# Antibody substitutions against a bacterial thiol-disulfide oxidoreductase

Target, a bacterial thiol-disulfide oxidoreductase: MYAMKSKIIQLFCLLLLFACQKNDIEVFNGSNTNLTKLEGSWVVINYWADWCAPCIKEIPELNEFAHENKDIFVFTFNFDQLDQEDLAPVANKFNIKVPSLVTHPRDIWGIQTPPAVPATFFINPNGELSLSLFRPQTKDALNDILLDLKQAF

Starting Fv, with heavy (HC) and light (LC) chains each numbered sequentially: VH: QVQLVQSGAEVKKPGSSVKVSCKASGGTSTFYADHWVRQAPGQGLEYLGYIWGNNGNTNYNEKFKGRVTITADKSTSTAYMELSSLRSEDTAVYYCARDDVSDEDDPRNYWGQGTMVTVSS VL: DVVMTQSPLSLPVTLGQPASISCRSSQSLVDRRGNNKLYWFQQRPGQSPRRLIYKGSNRQSGVPDRFSGSGSGTDFTLKISRVEAEDVGVYYCMQGSKNPRTFGQGTKLEIK

A model of the two together, with the target as the first chain:
Amino acid sequence: MYAMKSKIIQLFCLLLLFACQKNDIEVFNGSNTNLTKLEGSWVVINYWADWCAPCIKEIPELNEFAHENKDIFVFTFNFDQLDQEDLAPVANKFNIKVPSLVTHPRDIWGIQTPPAVPATFFINPNGELSLSLFRPQTKDALNDILLDLKQAF
Amino acid sequence: QVQLVQSGAEVKKPGSSVKVSCKASGGTSTFYADHWVRQAPGQGLEYLGYIWGNNGNTNYNEKFKGRVTITADKSTSTAYMELSSLRSEDTAVYYCARDDVSDEDDPRNYWGQGTMVTVSS
Amino acid sequence: DVVMTQSPLSLPVTLGQPASISCRSSQSLVDRRGNNKLYWFQQRPGQSPRRLIYKGSNRQSGVPDRFSGSGSGTDFTLKISRVEAEDVGVYYCMQGSKNPRTFGQGTKLEIK
């Protein structure tokens, strides 16, 4: 009786831990998510800041890239780590149509913060960092890179 | 200018639920959060949670998690707060408030008129 | 939760004299950009709250210039340079740095 009650409590605690796998990844201009929902898809993360002129010039290319690749997840991440209140007006000003991670990618995938922006990271369907780019990219370059990465995966 | 109009006062029994509405009119907002705050008689302000209008993402005060649900209906420009398993200590005026953050240089803050919810046996 | 402590809780003031309300947070409210996520609200008797100050020191449009906010990090002050009869009410600080947002206990301003 006590042993069965203890095992039921332990199983219930384990189920609560899995049920507590909420959408703990906070996203601006997109739905909150979690790592389980992202696994199985390519994830592309672009680090940017409003003081970074090359980042700003890259935004339209990133928007187009995301629009053409709806089978993957494309996110921005603000290098200054703005919260949603402060990110919203800045993202609106620069016409960012790509969802923004508010939760730090370091806390999600363990990715080391790049020393400068812009930076673009490709994460494979197993949640592993496959490629880091430390220069602005065009839509066509991102598409070529994505195709090559998908073929080698 | 945005106006927030809330549903009317309610009297509820312990153990029941209440759903307060907050209808926005008089403007358009691109990026905003609708917040819910309550005030028990003679007491200070207490935060319940928020919903972002653009994506429906919510955050709740852990004190109320499991009892509070915040939703929005874009077609009617109306946000809702539902509080379940009501207790006498839930007697309060419930406010909705909107933070419009679309313009970095001119953020706007609007409040509804409040909805009195009385929980009594 | 971030604890917000206001002082004083009761503030009797003579008309035309200055008033000062202190708000202290249990954690720093300054972000990486130097923004203080601290907000001041006024609640007149029988009315809904209204925001007076956002991000520590920025006055909302339509708020009289006798209201000013100052401070940084953990210590913040709301000042009214010359109190008027319409300023009677309860003043709350609120932090927006961490979820949940939290309010101070309120400061009741009265004309003595």

All structures and binding effects here are model predictions, and experiments might show something different.

## CDR-L1 and the surrounding interface

Step 1. What does LC N35D do in CDR-L1?

Prediction: It comes out far behind the starting design, which remains the incumbent. LC N35 only grazes target D86, and the variant cannot be placed on the target with confidence. Repulsion between the new aspartate and target D86 is a plausible cause.

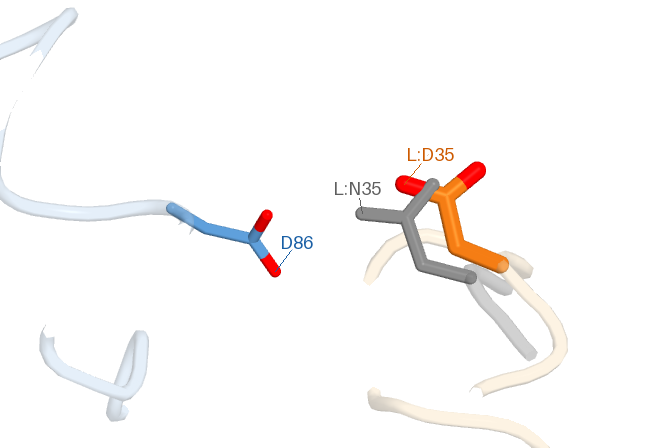
LC N35D beside target D86, with the old side chain gray, the new one orange and target residues blue. The close-ups each come from a single predicted structure, whose polar contacts are dashed; the text follows the consensus of the predictions, so the two can differ.

Step 2. How do HC F31Y in CDR-H1 and HC N55M in CDR-H2 fare together?

Prediction: The pair is predicted to stabilize the complex and is carried forward. HC Y31 keeps the phenylalanine's packing against target F28, A88 and N92 and also reaches N29. HC M55 gives up a hydrogen bond to the backbone of target G30 but lies against N29 as well as G30. Broader packing may explain the gain, though neither substitution can be credited alone.

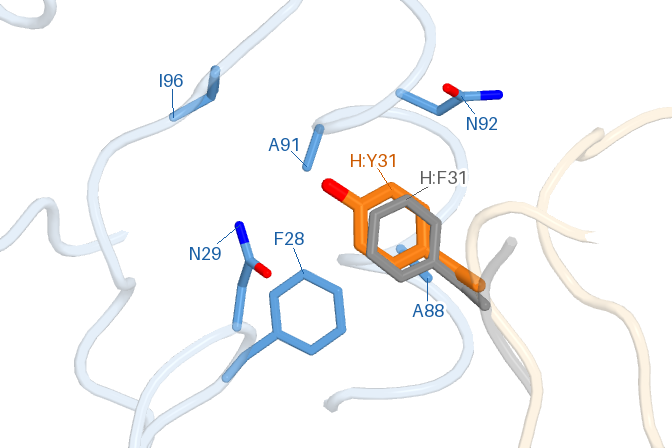
HC F31Y with target F28, N29, A88 and N92.

Step 3. What happens with HC N57E in CDR-H2?

Prediction: It falls far behind the incumbent. HC N57 hydrogen-bonds to the target backbone at V27, G30 and N32, and to the N32 side chain. Glutamate merely brushes this loop, probably because it is longer and lacks the amide's hydrogen-bond donor. A new salt bridge between LC R101 and target E85 does not compensate.

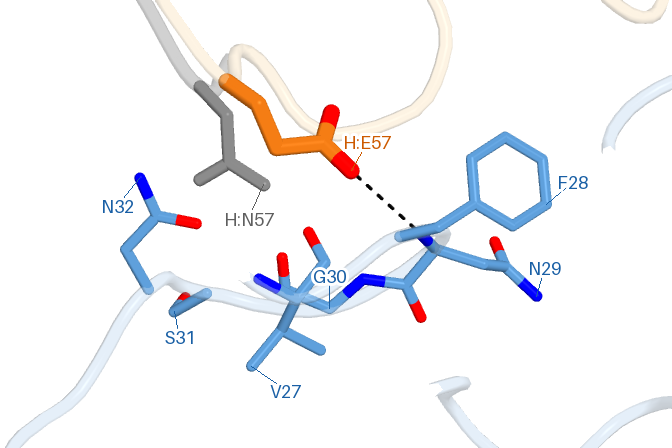
HC N57E at the target loop from V27 to N32.

Step 4. What about HC N57T combined with LC K55N in CDR-L2?

Prediction: The combination is expected to destabilize the complex greatly and is dropped. No reliable pose emerges, so the explanation rests on the old contacts. Threonine may be too short for the hydrogen bonds of HC N57, while a neutral asparagine cannot keep the salt bridge from LC K55 to target D86.

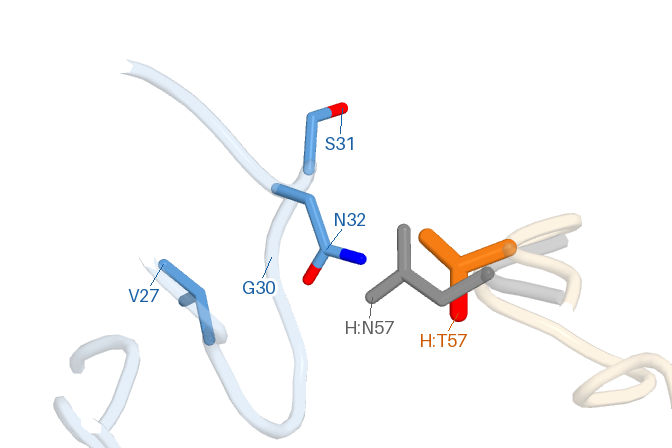
HC N57T, overlaid on the incumbent's pose, with target V27, G30, S31 and N32.

## CDR-H3 and the light-chain loops

Step 5. What follows from HC S102T and HC D103S in CDR-H3?

Prediction: This variant comes out ahead and becomes the incumbent. HC T102 retains its backbone hydrogen bond to target N92 and, with an extra methyl group, now packs against that residue. HC position 103 only skims target P89 before and after. The added packing could be responsible, as could removing a negative charge from a binder facing an acidic surface.

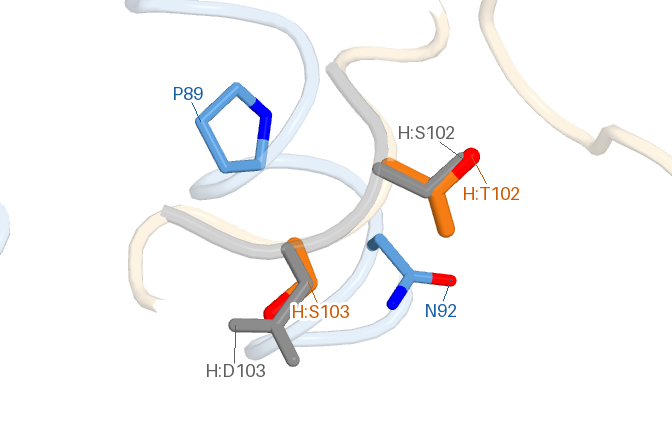
HC S102T and HC D103S with target P89 and N92.

Step 6. How does HC S103G fare alongside LC N35D?

Prediction: The pair lands far behind, and the incumbent stays. Glycine loses the serine's faint contact with target P89, while LC D35 puts a negative charge near target D86. The salt bridge from LC R33 to target D80 also disappears. Charge repulsion would fit both this result and step 1, although a more flexible CDR-H3 may contribute.

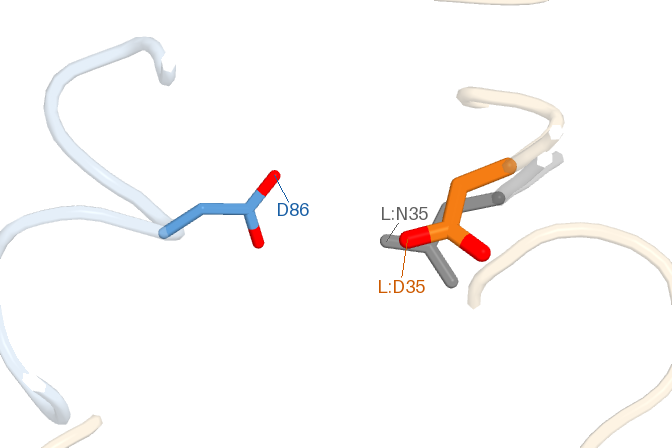
LC N35D next to target D86.

Step 7. What is the effect of LC K55D?

Prediction: It is modelled to destabilize the complex severely and is not kept. The lysine's salt bridge to target D86 vanishes, and aspartate finds no lasting contact. Bridges from LC K37 to target E85 and from LC R33 to target D80 go too, although LC R101 gains one to target E85. Reversing this charge seems to unsettle the wider acidic patch.

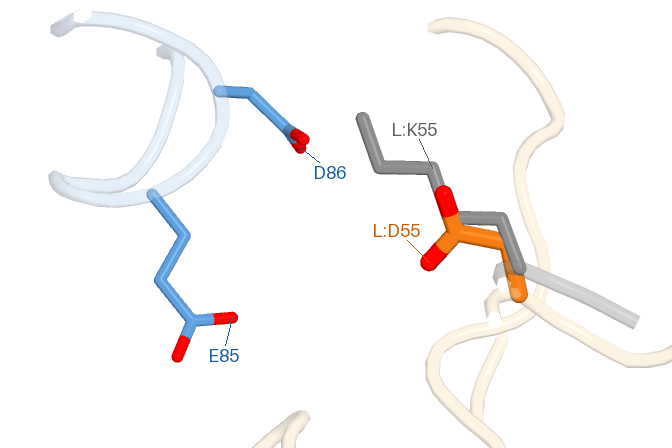
LC K55D with target E85 and D86.

Step 8. What does LC K37R do in CDR-L1?

Prediction: Arginine comes out far behind the incumbent. LC K37 forms salt bridges with target D83, E85 and D86, whereas the variant has no dependable binding geometry. Since the charge is preserved, the bulkier guanidinium group may simply fit poorly among these carboxylates.

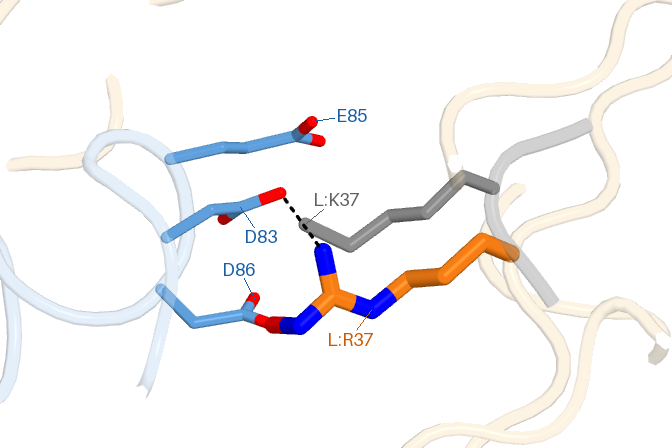
LC K37R with target D83, E85 and D86.

## Around the target's V27–N32 loop and Q84–N92 helix

Step 9. How does HC N57H compare?

Prediction: It finishes far behind, leaving the incumbent in place. Histidine keeps the hydrogen bonds to the backbone of target V27, G30 and N32 and adds packing on V27. It loses the bond to the target N32 side chain, and HC T102 stops packing against target N92. These modest changes do not fully explain so large a drop.

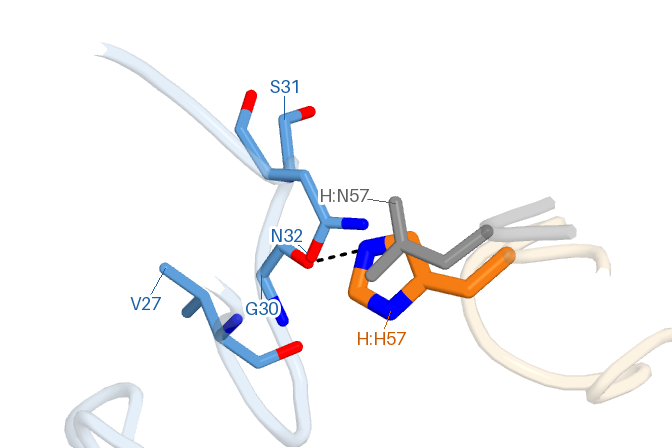
HC N57H with target V27, G30, S31 and N32.

Step 10. What results from HC N57D with LC N35P?

Prediction: Together they are predicted to destabilize the complex strongly, and neither is retained. Aspartate is close to asparagine in size but lacks its donor, and it makes only glancing contact with target V27, N32 and Q84. Proline loses the slight contact with target D86. The binder shifts, and HC N54 loses its hydrogen bond to target N29. The missing HC N57 bonds are a likely cause, but proline could also distort CDR-L1.

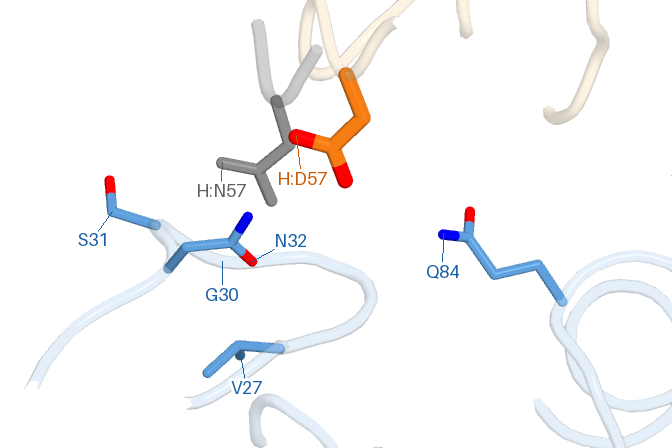
HC N57D with target V27, G30, S31, N32 and Q84.

Step 11. What about HC Y31R together with HC Y50F in CDR-H2?

Prediction: This variant comes out far behind the incumbent, and its placement is uncertain. HC Y31 had rested against target F28, A88 and N92, while HC Y50 only grazed target E26 and Q84. A flexible, charged arginine may be a poor replacement for the aromatic ring, though losing the HC Y50 hydroxyl could matter too.

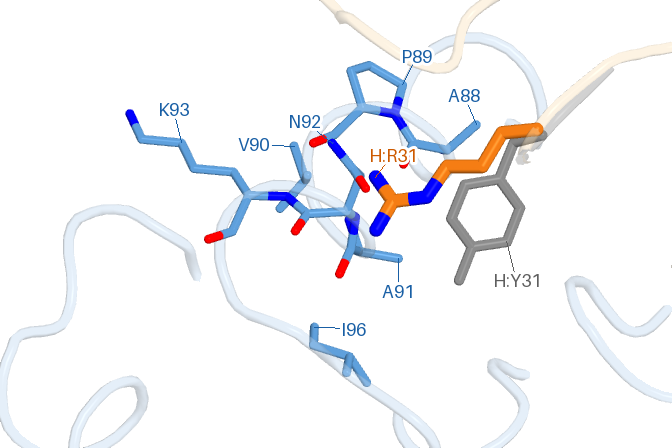
HC Y31R, overlaid on the incumbent's pose, with target A88 through K93 and I96.

Step 12. How do HC T102S and LC K37L fare?

Prediction: They are expected to destabilize the complex greatly, so the incumbent stands. No trustworthy pose is found. Serine lacks the methyl group that accompanied packing on target N92, and leucine cannot form salt bridges with target D83, E85 or D86. Earlier incumbents tolerated HC S102, which makes the lost lysine the likelier cause.

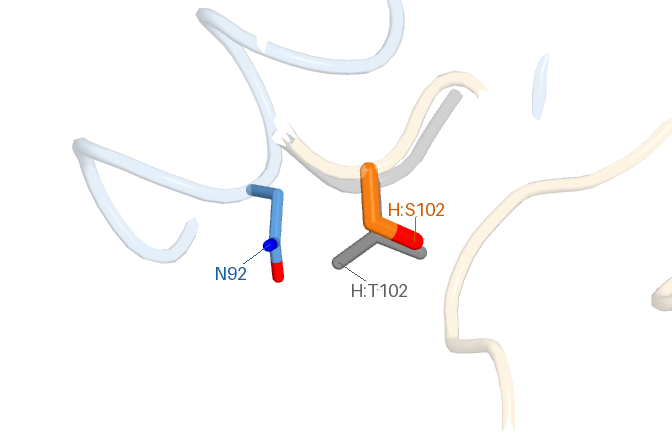
HC T102S beside target N92.

## CDR-H2 beside target F28–G30

Step 13. What does HC M55D do?

Prediction: It is predicted to stabilize the complex, giving a new incumbent. Aspartate keeps the methionine's packing on target N29 and G30 and adds hydrogen bonds to their backbone, whose NH groups presumably suit a short acceptor. HC Y31 gains packing and a hydrogen bond with target N29, while HC W52 trades its hydrogen bond to target Q84 for packing on E85.

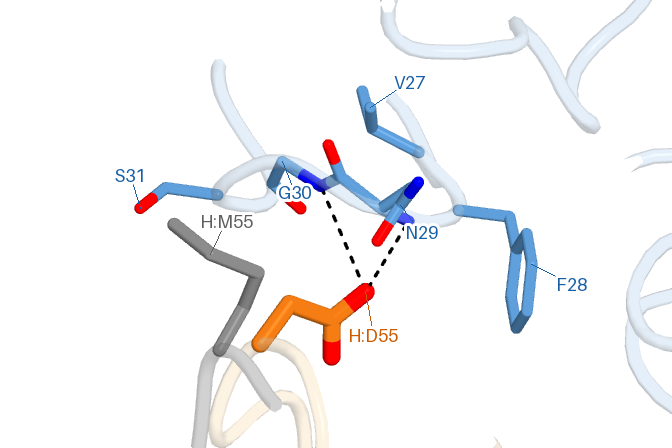
HC M55D at the target loop from V27 to S31.

Step 14. What happens with HC Y50I and HC N54D?

Prediction: The pair comes out behind and is not kept. Isoleucine loses the tyrosine's marginal contacts with target E26 and Q84. HC N54 had packed on target F28 and hydrogen-bonded to N29, whereas aspartate bonds only to the N29 backbone. HC Y31 also lets go of target N29, and HC W52 of target F28. A looser fit around this loop may be the cause, arising from either substitution.

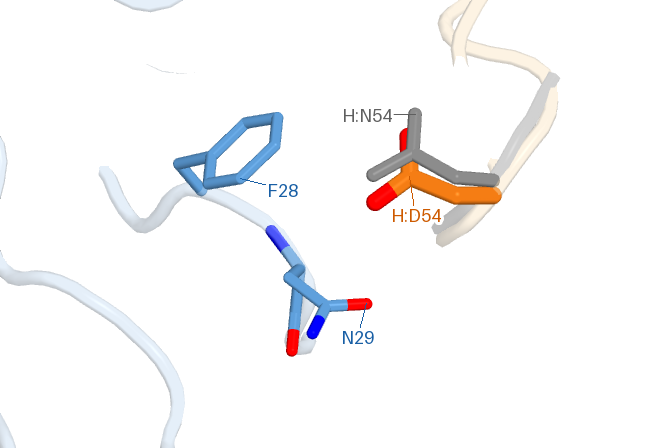
HC N54D with target F28 and N29.

## The whole interface

The best design is the incumbent from step 13, which comes out far ahead of the start in the prediction and has a confidently modelled interface. It carries HC F31Y, N55D, S102T and D103S, with the light chain unchanged.

Final sequence: VH: QVQLVQSGAEVKKPGSSVKVSCKASGGTSTYYADHWVRQAPGQGLEYLGYIWGNDGNTNYNEKFKGRVTITADKSTSTAYMELSSLRSEDTAVYYCARDDVTSEDDPRNYWGQGTMVTVSS VL: DVVMTQSPLSLPVTLGQPASISCRSSQSLVDRRGNNKLYWFQQRPGQSPRRLIYKGSNRQSGVPDRFSGSGSGTDFTLKISRVEAEDVGVYYCMQGSKNPRTFGQGTKLEIK

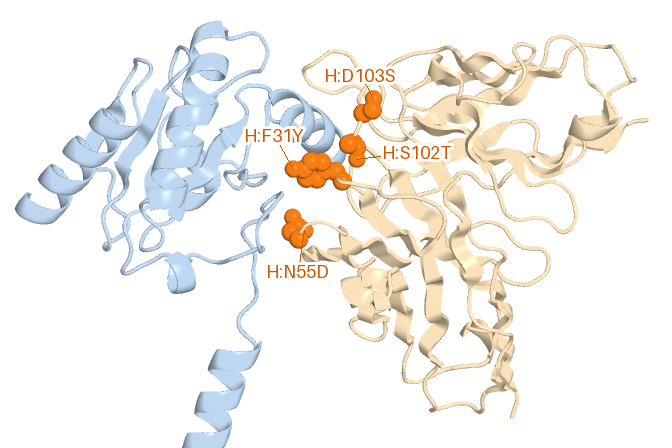
The final complex, with the target pale blue, the binder pale orange and side chains that differ from the start as orange spheres.

At the target's acidic patch, the predictions favor positive side chains: LC K37 against target D83, E85 and D86, LC K55 against target D86, and LC R33 against target D50 and D80. They disfavor aspartate at LC 35 or LC 55, and even arginine at LC 37.

At the target's V27–N32 loop, they favor short polar side chains with well-matched hydrogen bonding. Aspartate is preferred to methionine at HC 55, yet nearby HC 57 favors asparagine, and every variant replacing it falls far behind, acidic ones included.

Between that loop and the helix, the favored design packs aromatic rings, HC Y31 and HC W52, against the target, with HC T102 on target N92. Support for HC Y31, N54, T102 and S103 comes only from paired substitutions, and HC W52 and LC R33 are never varied, so those preferences are less certain.